Target, a haloacid dehalogenase domain-containing hydrolase from Desulfobacterales (possibly one domain of the protein): MIHINIPGAGEKQIHHLVFDYNGTIAIDGVLIPGVREALQSLAGRVACHVITADTFGFVTQQVSDIDCDVVIISPGDQARQKQQFIAALGADQTLCAGNGVNDVLMLKQAAIGIAVLQEEGLAAGALAAADLVVKDILDVFALLDTRERIMATLRN

Starting binder, a 91-residue minibinder: HELSEEEREKLREARRQYRKYRRSQRVYFRMLKSAYDAGDPIFTQEEMEEEAHLRVEEFRNFIREKYGQKYVDLFQEELNEMLEEFLRIVQ

The two are predicted to dock like this:
């Protein structure tokens, strides 16, 4: 669990991290350099999840040596499936990151939603739905290590 | 002969992947069932049951491609248990 106290927004107890795969932790299907090591460093502190409509085998090859769950969702209404998965984990205990139109609902519902603006782009709706925007997925992990940055940005 | 050390290591890795996959998909099927019971279903009852078979087949294909058919045969009981669990969740 990672504790984040945000003056004006309350205390967050993050038990789960949920990452979209394509466009968020991967570019052109390949895991972004540094993400593997960052996920490994979080093992035992939080439960990490990668949520995707890609095949299990492809994604798992990228993250097989990490204590990270891979959740495959089916075609059709992916935004709602992602949102409902967050709800099933406990939305108030979840930080998530995404970039696409199908991330909008989960970004809005999570305790902290982070929009990631990288080489595959960021959907305008995802930008509007998120609490924070970063230009590098590795900054998500850096924010979790230096939580004062989250507090300063989100405080009211 | 007994499994080589390399084969034992592959089996340990495959069992770790099985436990991770089963755990994460359990949450997914509980989510599908919860939405269904709340009157706002993502999938029909029949579709949820089809998804359970699909998820088990996906894992079977993963084991076959990464480790080989020998390991699929070794996992037959586990694959059946996983399917039974997912079907039980969705009824």
């Amino acid at each position: 669990m990672i504790h984040i106290n945000i003056p004006g927004a309350g205390e967050k107890q993050i038990h789960h991290l949920v990452f979209d795969y394509n466009g968020t932790i991967a570019i052109d299907g390949v895991l972004i350099p540094g993400v593997r090591e960052a996920l490994q460093s979080l093992a035992g502190r939080v439960a990490c999840h990668v949520i995707t409509a890609d095949t299990f085998g492809f994604v798992t090859q990228q993250v097989s040596d990490i204590d990270c769950d891979v959740v495959i969702i089916s075609p059709g209404d992916q935004a709602r499936q992602k949102q409902q998965f967050i709800a099933a984990l406990g939305a108030d205990q979840t930080l998530c990151a995404g970039n696409g139109v199908n991330d909008v609902l989960m970004l809005k519902q999570a305790a902290i939603g982070i929009a990631v603006l990288q080489e595959e782009g960021l959907a305008a709706g995802a930008l509007a739905a998120a609490d924070l925007v970063v230009k590098d997925i590795l900054d998500v992990f850096a924010l979790l290590d230096t939580r004062e940055r989250i507090m300063a940005t989100l405080r009211n | 002969h007994e499994l080589s050390e390399e084969e034992r290591e592959k089996l340990r890795e495959a069992r770790r992947q099985y436990r991770k996959y089963r755990r994460s998909q359990r949450v997914y099927f509980r989510m599908l069932k919860s939405a269904y019971d709340a009157g706002d279903p993502i999938f029909t009852q029949e579709e949820m049951e089809e998804e359970a078979h699909l998820r088990v087949e996906e894992f079977r294909n993963f084991i076959r491609e990464k480790y080989g058919q020998k390991y699929v045969d070794l996992f037959q009981e586990e694959l059946n248990e996983m399917l039974e669990e997912f079907l039980r969740i969705v009824q």

The site on the target comprised a helical patch around F56, G57 and T60, a strand from D69 to I72, the loops flanking that strand, and a helix running from R80 to L89. The binder's first helix lay against the strand and reached both helical patches. Its following loop met target R80, Q81 and Q84, and its second helix contacted target S74, I72 and the F56 patch.

All structures and effects reported here are predictions from a structural model, plausible but untested by experiment. Each mutant was built from and compared with the reference, the best design up to that point.

## Mutant 1: D40->W and F62->I

In the D40->W, F62->I mutant, the binder's hold on the target was predicted to be much weaker. Binder D40 had formed a salt bridge and a backbone hydrogen bond with target R80, while binder F62 had rested on target F56, G57 and T60. The mutant could not be placed reliably, so its contacts were unknown. Losing either the charge pair or the broad aromatic face could have been responsible.

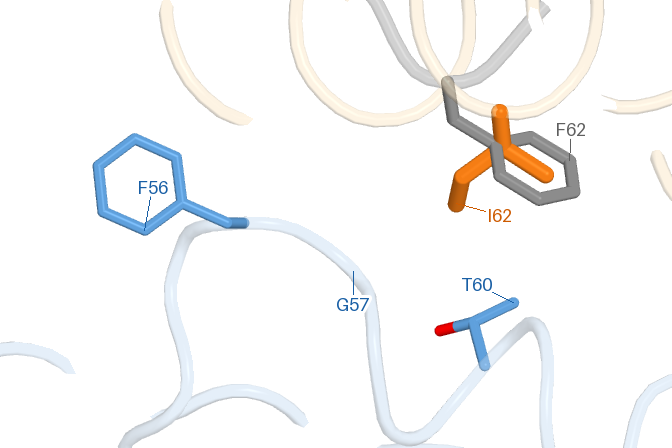
F62->I near target F56, G57 and T60, with the old side chain in gray, the new one in orange and target residues in blue. These views use one predicted model apiece and draw its polar contacts as dashes; the text goes by what most predictions agree on, which may be fewer bonds.

## Mutant 2: E51->I

The prediction for E51->I was greatly enhanced binding. In the second helix, glutamate had hydrogen-bonded to target S74, and isoleucine packed against that residue instead. Binder Y28 gained a hydrogen bond to S74, and binder F43 gained contact with target Q81. Burying a carboxylate is costly, so a nonpolar side chain may have let this region close more favorably. The mutant became the reference.

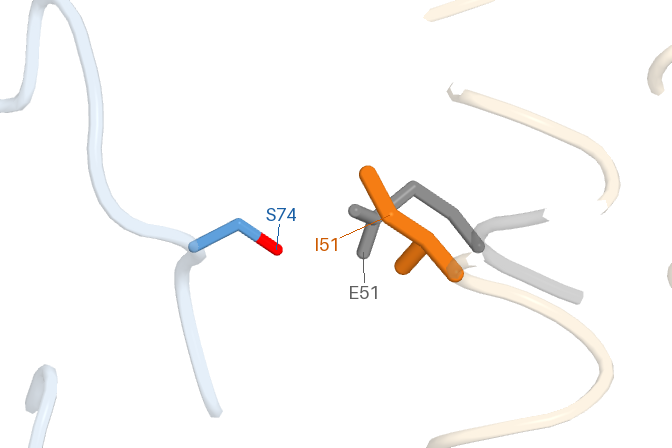
E51->I beside target S74.

## Mutant 3: Q25->H and R55->G

With Q25->H and R55->G, computed affinity fell far below that of the reference. Binder Q25 had hydrogen-bonded to the backbone of target V70. Binder R55 had packed on target I72 and bonded to its backbone and to S74. Neither replacement kept a stable contact, the binder shifted, and the hydrogen bonds from binder Y28 to target S74 and binder K66 to target S64 disappeared. Both edits removed links to the strand, and glycine may also have destabilized the second helix.

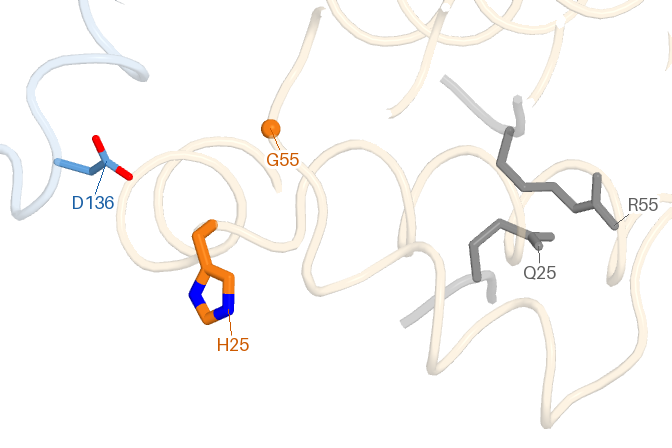
Q25->H and R55->G, with the old binder laid onto the new pose and target D136 drawn.

## Mutant 4: I42->S and F43->Q

Given I42->S and F43->Q, the binder was expected to bind far worse. Its loop residue I42 had nestled against target R80, Q81 and Q84, whereas serine only grazed the two glutamines. Binder Q43 traded the phenylalanine's packing on target S74 and Q81 for a hydrogen bond to the P75 backbone. Binder D40 also lost its backbone bond to target R80, although binder M31 gained contact with target F85. The loop probably needed nonpolar bulk to cover the carbon-rich stems of these polar target residues.

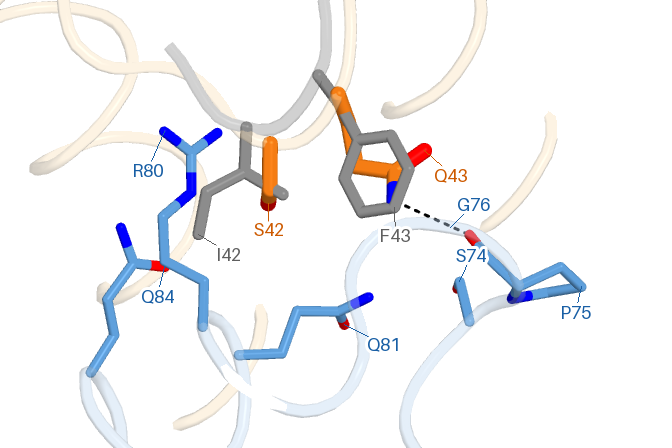
I42->S and F43->Q among target S74, P75, R80, Q81 and Q84.

## Mutant 5: F62->E and K66->R

The F62->E, K66->R mutant had a weaker predicted hold on the target. Binder F62 had packed on target F56 and T60, and glutamate lay against F56 and G57, bringing a charge next to an aromatic ring. Binder R66 lost the lysine's hydrogen bond to target S64 and only brushed G57, T60 and Q61. Either change could have contributed.

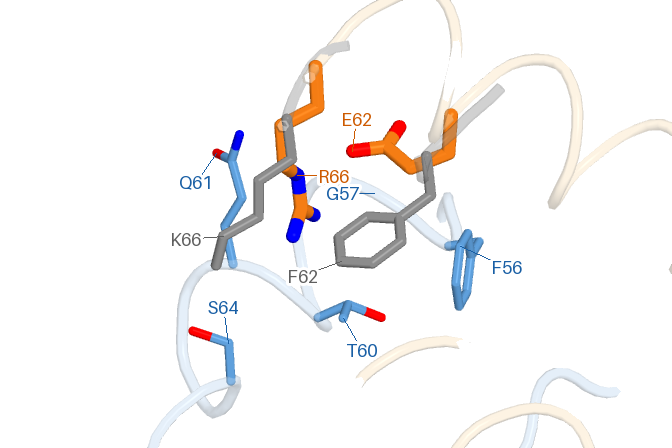
F62->E and K66->R near target F56, G57, T60, Q61 and S64.

## Mutant 6: P41->Q and F43->Y

For P41->Q with F43->Y, the model indicated sharply reduced binding. Binder position 41 made only marginal contact with target R80 before and after. Binder Y43 kept the packing on target S74 and Q81 and added hydrogen bonds to Q81 and the backbone of S74 and P75, while the bonds from binder Y28 to target S74 and binder K66 to target S64 were lost. The local gains did not explain so large a decline. Proline may have been holding the loop in shape, or the hydroxyl may have disturbed the fit.

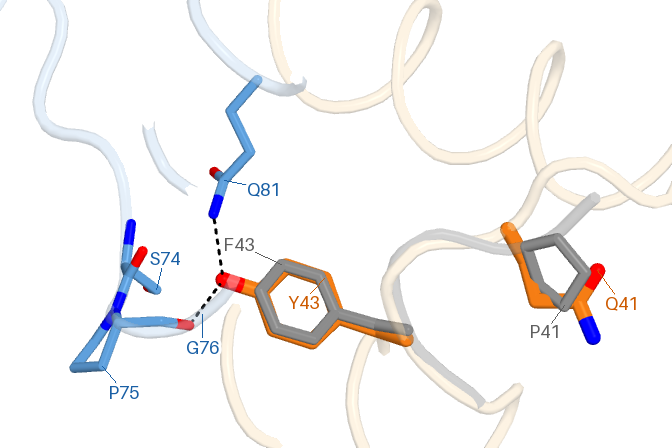
P41->Q and F43->Y, with target S74, P75, G76 and Q81.

## Mutant 7: F43->N and F59->Y

Predicted affinity was greatly diminished by F43->N with F59->Y. Asparagine left only a glancing contact with target S74, where binder F43 had covered both S74 and Q81. Binder Y59 packed on target F56 as the phenylalanine had, and binder E58 joined it, but binder R55 lost its hydrogen bond to target S74. The lost ring at 43 was a plausible cause, though a penalty from the new hydroxyl at 59 could not be excluded.

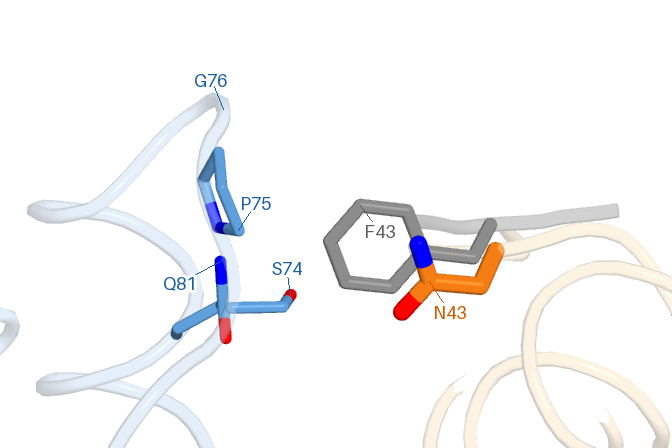
F43->N near target S74, P75, G76 and Q81.

## Mutant 8: M31->F and I42->V

A binder carrying M31->F and I42->V was predicted to bind worse. In the first helix, F31 extended the methionine's contact with target Q81 and Q84 to F85 and A88, while the shorter V42 kept target R80 and Q81 but lost Q84. Binder A35 and D40 gained contacts with target Q84, and binder R55 with the target I73 backbone. However, binder Q17 and Q25 lost their bonds to the backbone of target S64 and V70, and binder S24 stopped packing on target D69. The larger ring may have levered the first helix away from the strand.

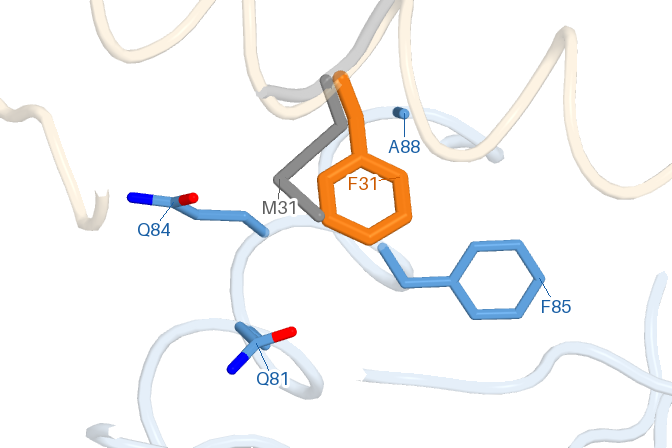
M31->F against target Q81, Q84, F85 and A88.

## Mutant 9: S24->N and I42->E

In the S24->N, I42->E mutant, the modelled hold on the target was far weaker, and no dependable binding arrangement emerged. Binder S24 had sat against target D69 and bonded to the V70 backbone, where asparagine may have been too large. Glutamate at binder position 42 replaced nonpolar packing on target R80, Q81 and Q84 with a charge, and the nearby arginine did not rescue the mutant.

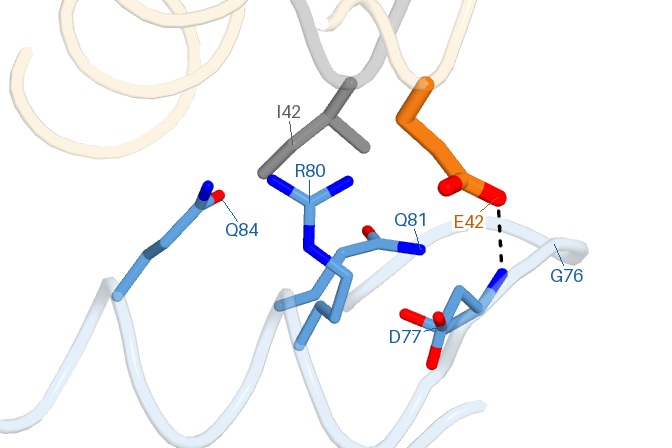
I42->E near target D77, R80, Q81 and Q84.

## Mutant 10: I42->Y

I42->Y alone was predicted to reduce binding severely. Tyrosine retained the packing on target R80, Q81 and Q84 and added hydrogen bonds to the R80 side chain and backbone, while binder Y28 lost its bond to target S74. These contacts did not account for the size of the drop. Since the mutants with serine, valine and glutamate here had also declined, the position appeared to favor isoleucine's particular size and shape.

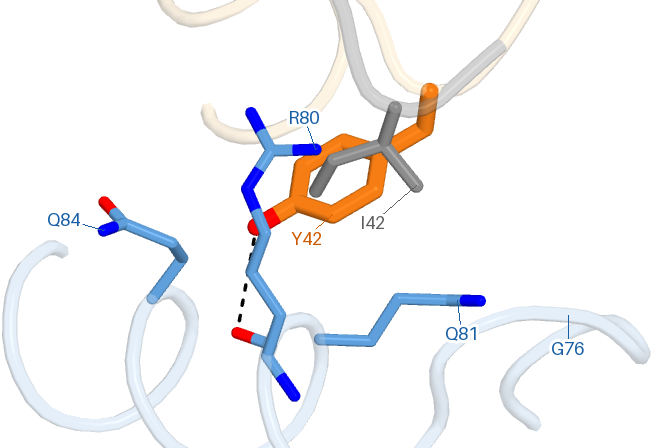
I42->Y among target G76, R80, Q81 and Q84.

## Mutant 11: V27->L and A35->L

With V27->L and A35->L, predicted affinity improved over the reference. Binder V27 had reached only target F85, whereas leucine spanned the hydrophobic patch of F85, A88 and L89. Binder A35 had scarcely touched target R80, and L35 packed on target Q84. The longer side chains probably filled space between the two helices, although their separate contributions were unknown. The gain came despite the loss of binder Y28's bond to target S74, so that bond was apparently dispensable. Both edits entered the reference.

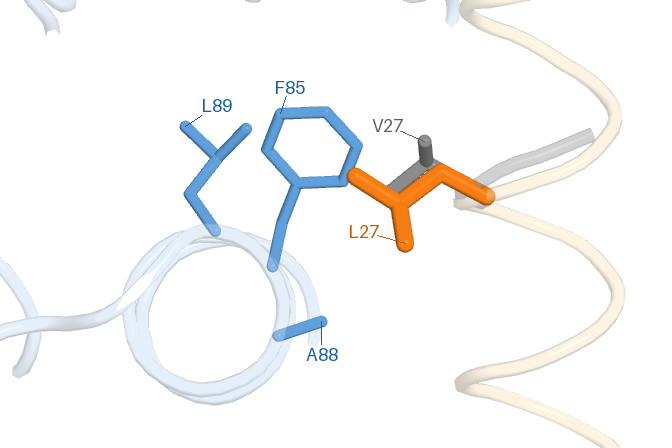
V27->L against target F85, A88 and L89.

## Mutant 12: Y21->F and K66->M

Given Y21->F and K66->M, the binder was expected to bind about as well as the reference. Binder F21 packed on target F56 just as tyrosine had, suggesting that the ring mattered more than the hydroxyl. Binder M66 exchanged the hydrogen bond to target S64 for packing on Q61. The reference was kept.

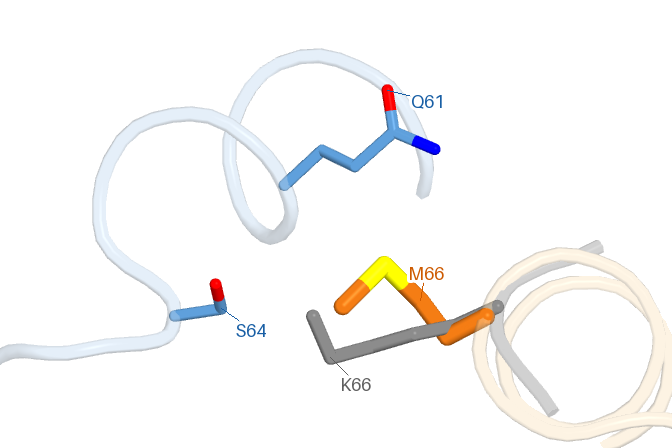
K66->M beside target Q61 and S64.

## Mutant 13: K66->M

With K66->M alone, the predicted hold was essentially unchanged. Methionine made only faint contact with target Q61 and S64, so the lysine's hydrogen bond to S64 seemed to contribute little. By comparison with the previous mutant, Y21->F also appeared roughly neutral. The binder retained K66.

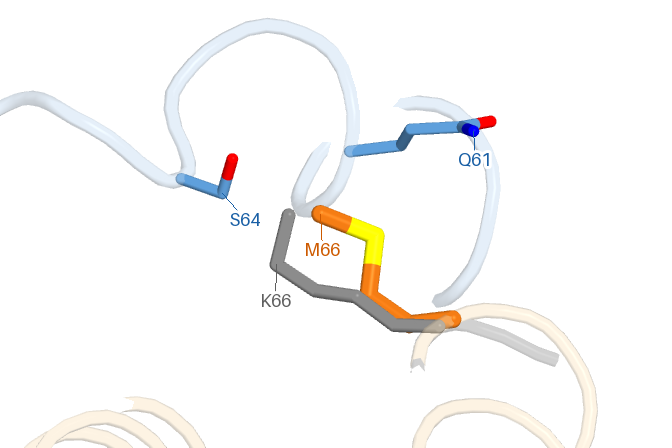
K66->M alone, near target Q61 and S64.

## Mutant 14: L27->M and D40->N

The prediction for L27->M with D40->N was reduced binding. Binder M27 kept target F85 and L89 but lost the leucine's contact with A88. Binder N40 still hydrogen-bonded to target R80 through its backbone and side chain, but as a neutral residue it could not form the salt bridge. Poorer packing, the missing charge or both could have explained the decline.

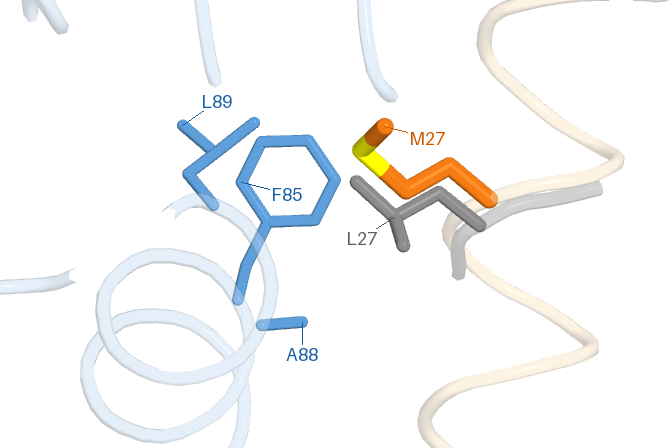
L27->M against target F85, A88 and L89.

## Mutant 15: Y21->F and R55->H

Computed affinity rose above the reference with Y21->F and R55->H. Binder F21 again preserved the packing on target F56. Binder H55 gave up the arginine's bond to the target I72 backbone, kept the bond to S74 and packed on both I72 and I73. Binder F62 also gained contact with target G57. A compact ring may have suited the two isoleucines better than a long charged chain. The earlier neutrality of Y21->F fitted that reading, but R55->H was never tested alone. Both edits were carried forward.

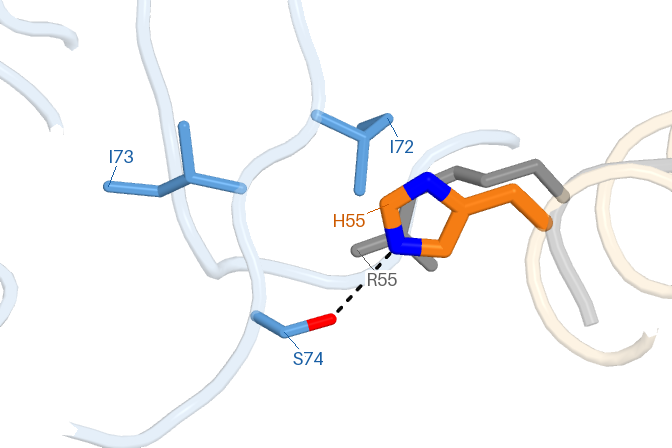
R55->H against target I72, I73 and S74.

## Final design and target preferences

The best design combined Y21->F, V27->L, A35->L, E51->I and R55->H. It was predicted to bind far better than the starting binder, with a confidently modelled interface.

Final sequence: HELSEEEREKLREARRQYRKFRRSQRLYFRMLKSLYDAGDPIFTQEEMEEIAHLHVEEFRNFIREKYGQKYVDLFQEELNEMLEEFLRIVQ

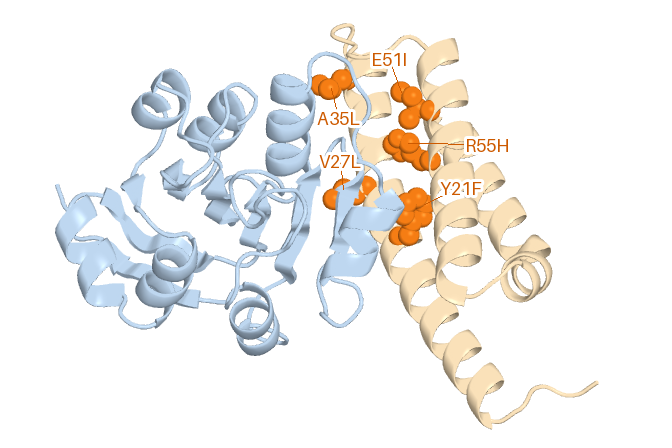
The final complex, with the target in pale blue, the binder in pale orange and side chains that differ from the start as orange spheres.

The predictions favored nonpolar packing on either side of a hydrogen-bonded central strand. Binder F21, F59 and F62 surrounded target F56, while binder L27, M31 and L35 covered the target helix from Q84 to L89. Between these patches, binder Q17, K20, S24 and Q25 bonded to the target backbone from S64 to I72, and binder R23 paired with target D69. Around target S74, the preferred design had isoleucine at binder position 51, the clearest single gain, and histidine at 55, with Y28 packed on target I73 and Q81. In the binder loop, the predictions favored an acidic residue at 40 facing target R80, isoleucine at 42 and phenylalanine at 43.

They disfavored mutants that made binder positions 42, 43 or 62 polar, placed a large ring at 31 or 42, or removed the links to the strand, though most of this evidence came from paired edits. Position 66 tolerated methionine. Extra hydrogen bonds did not ensure better predicted binding, and the gains came with side chains that appeared to fit the target surface closely.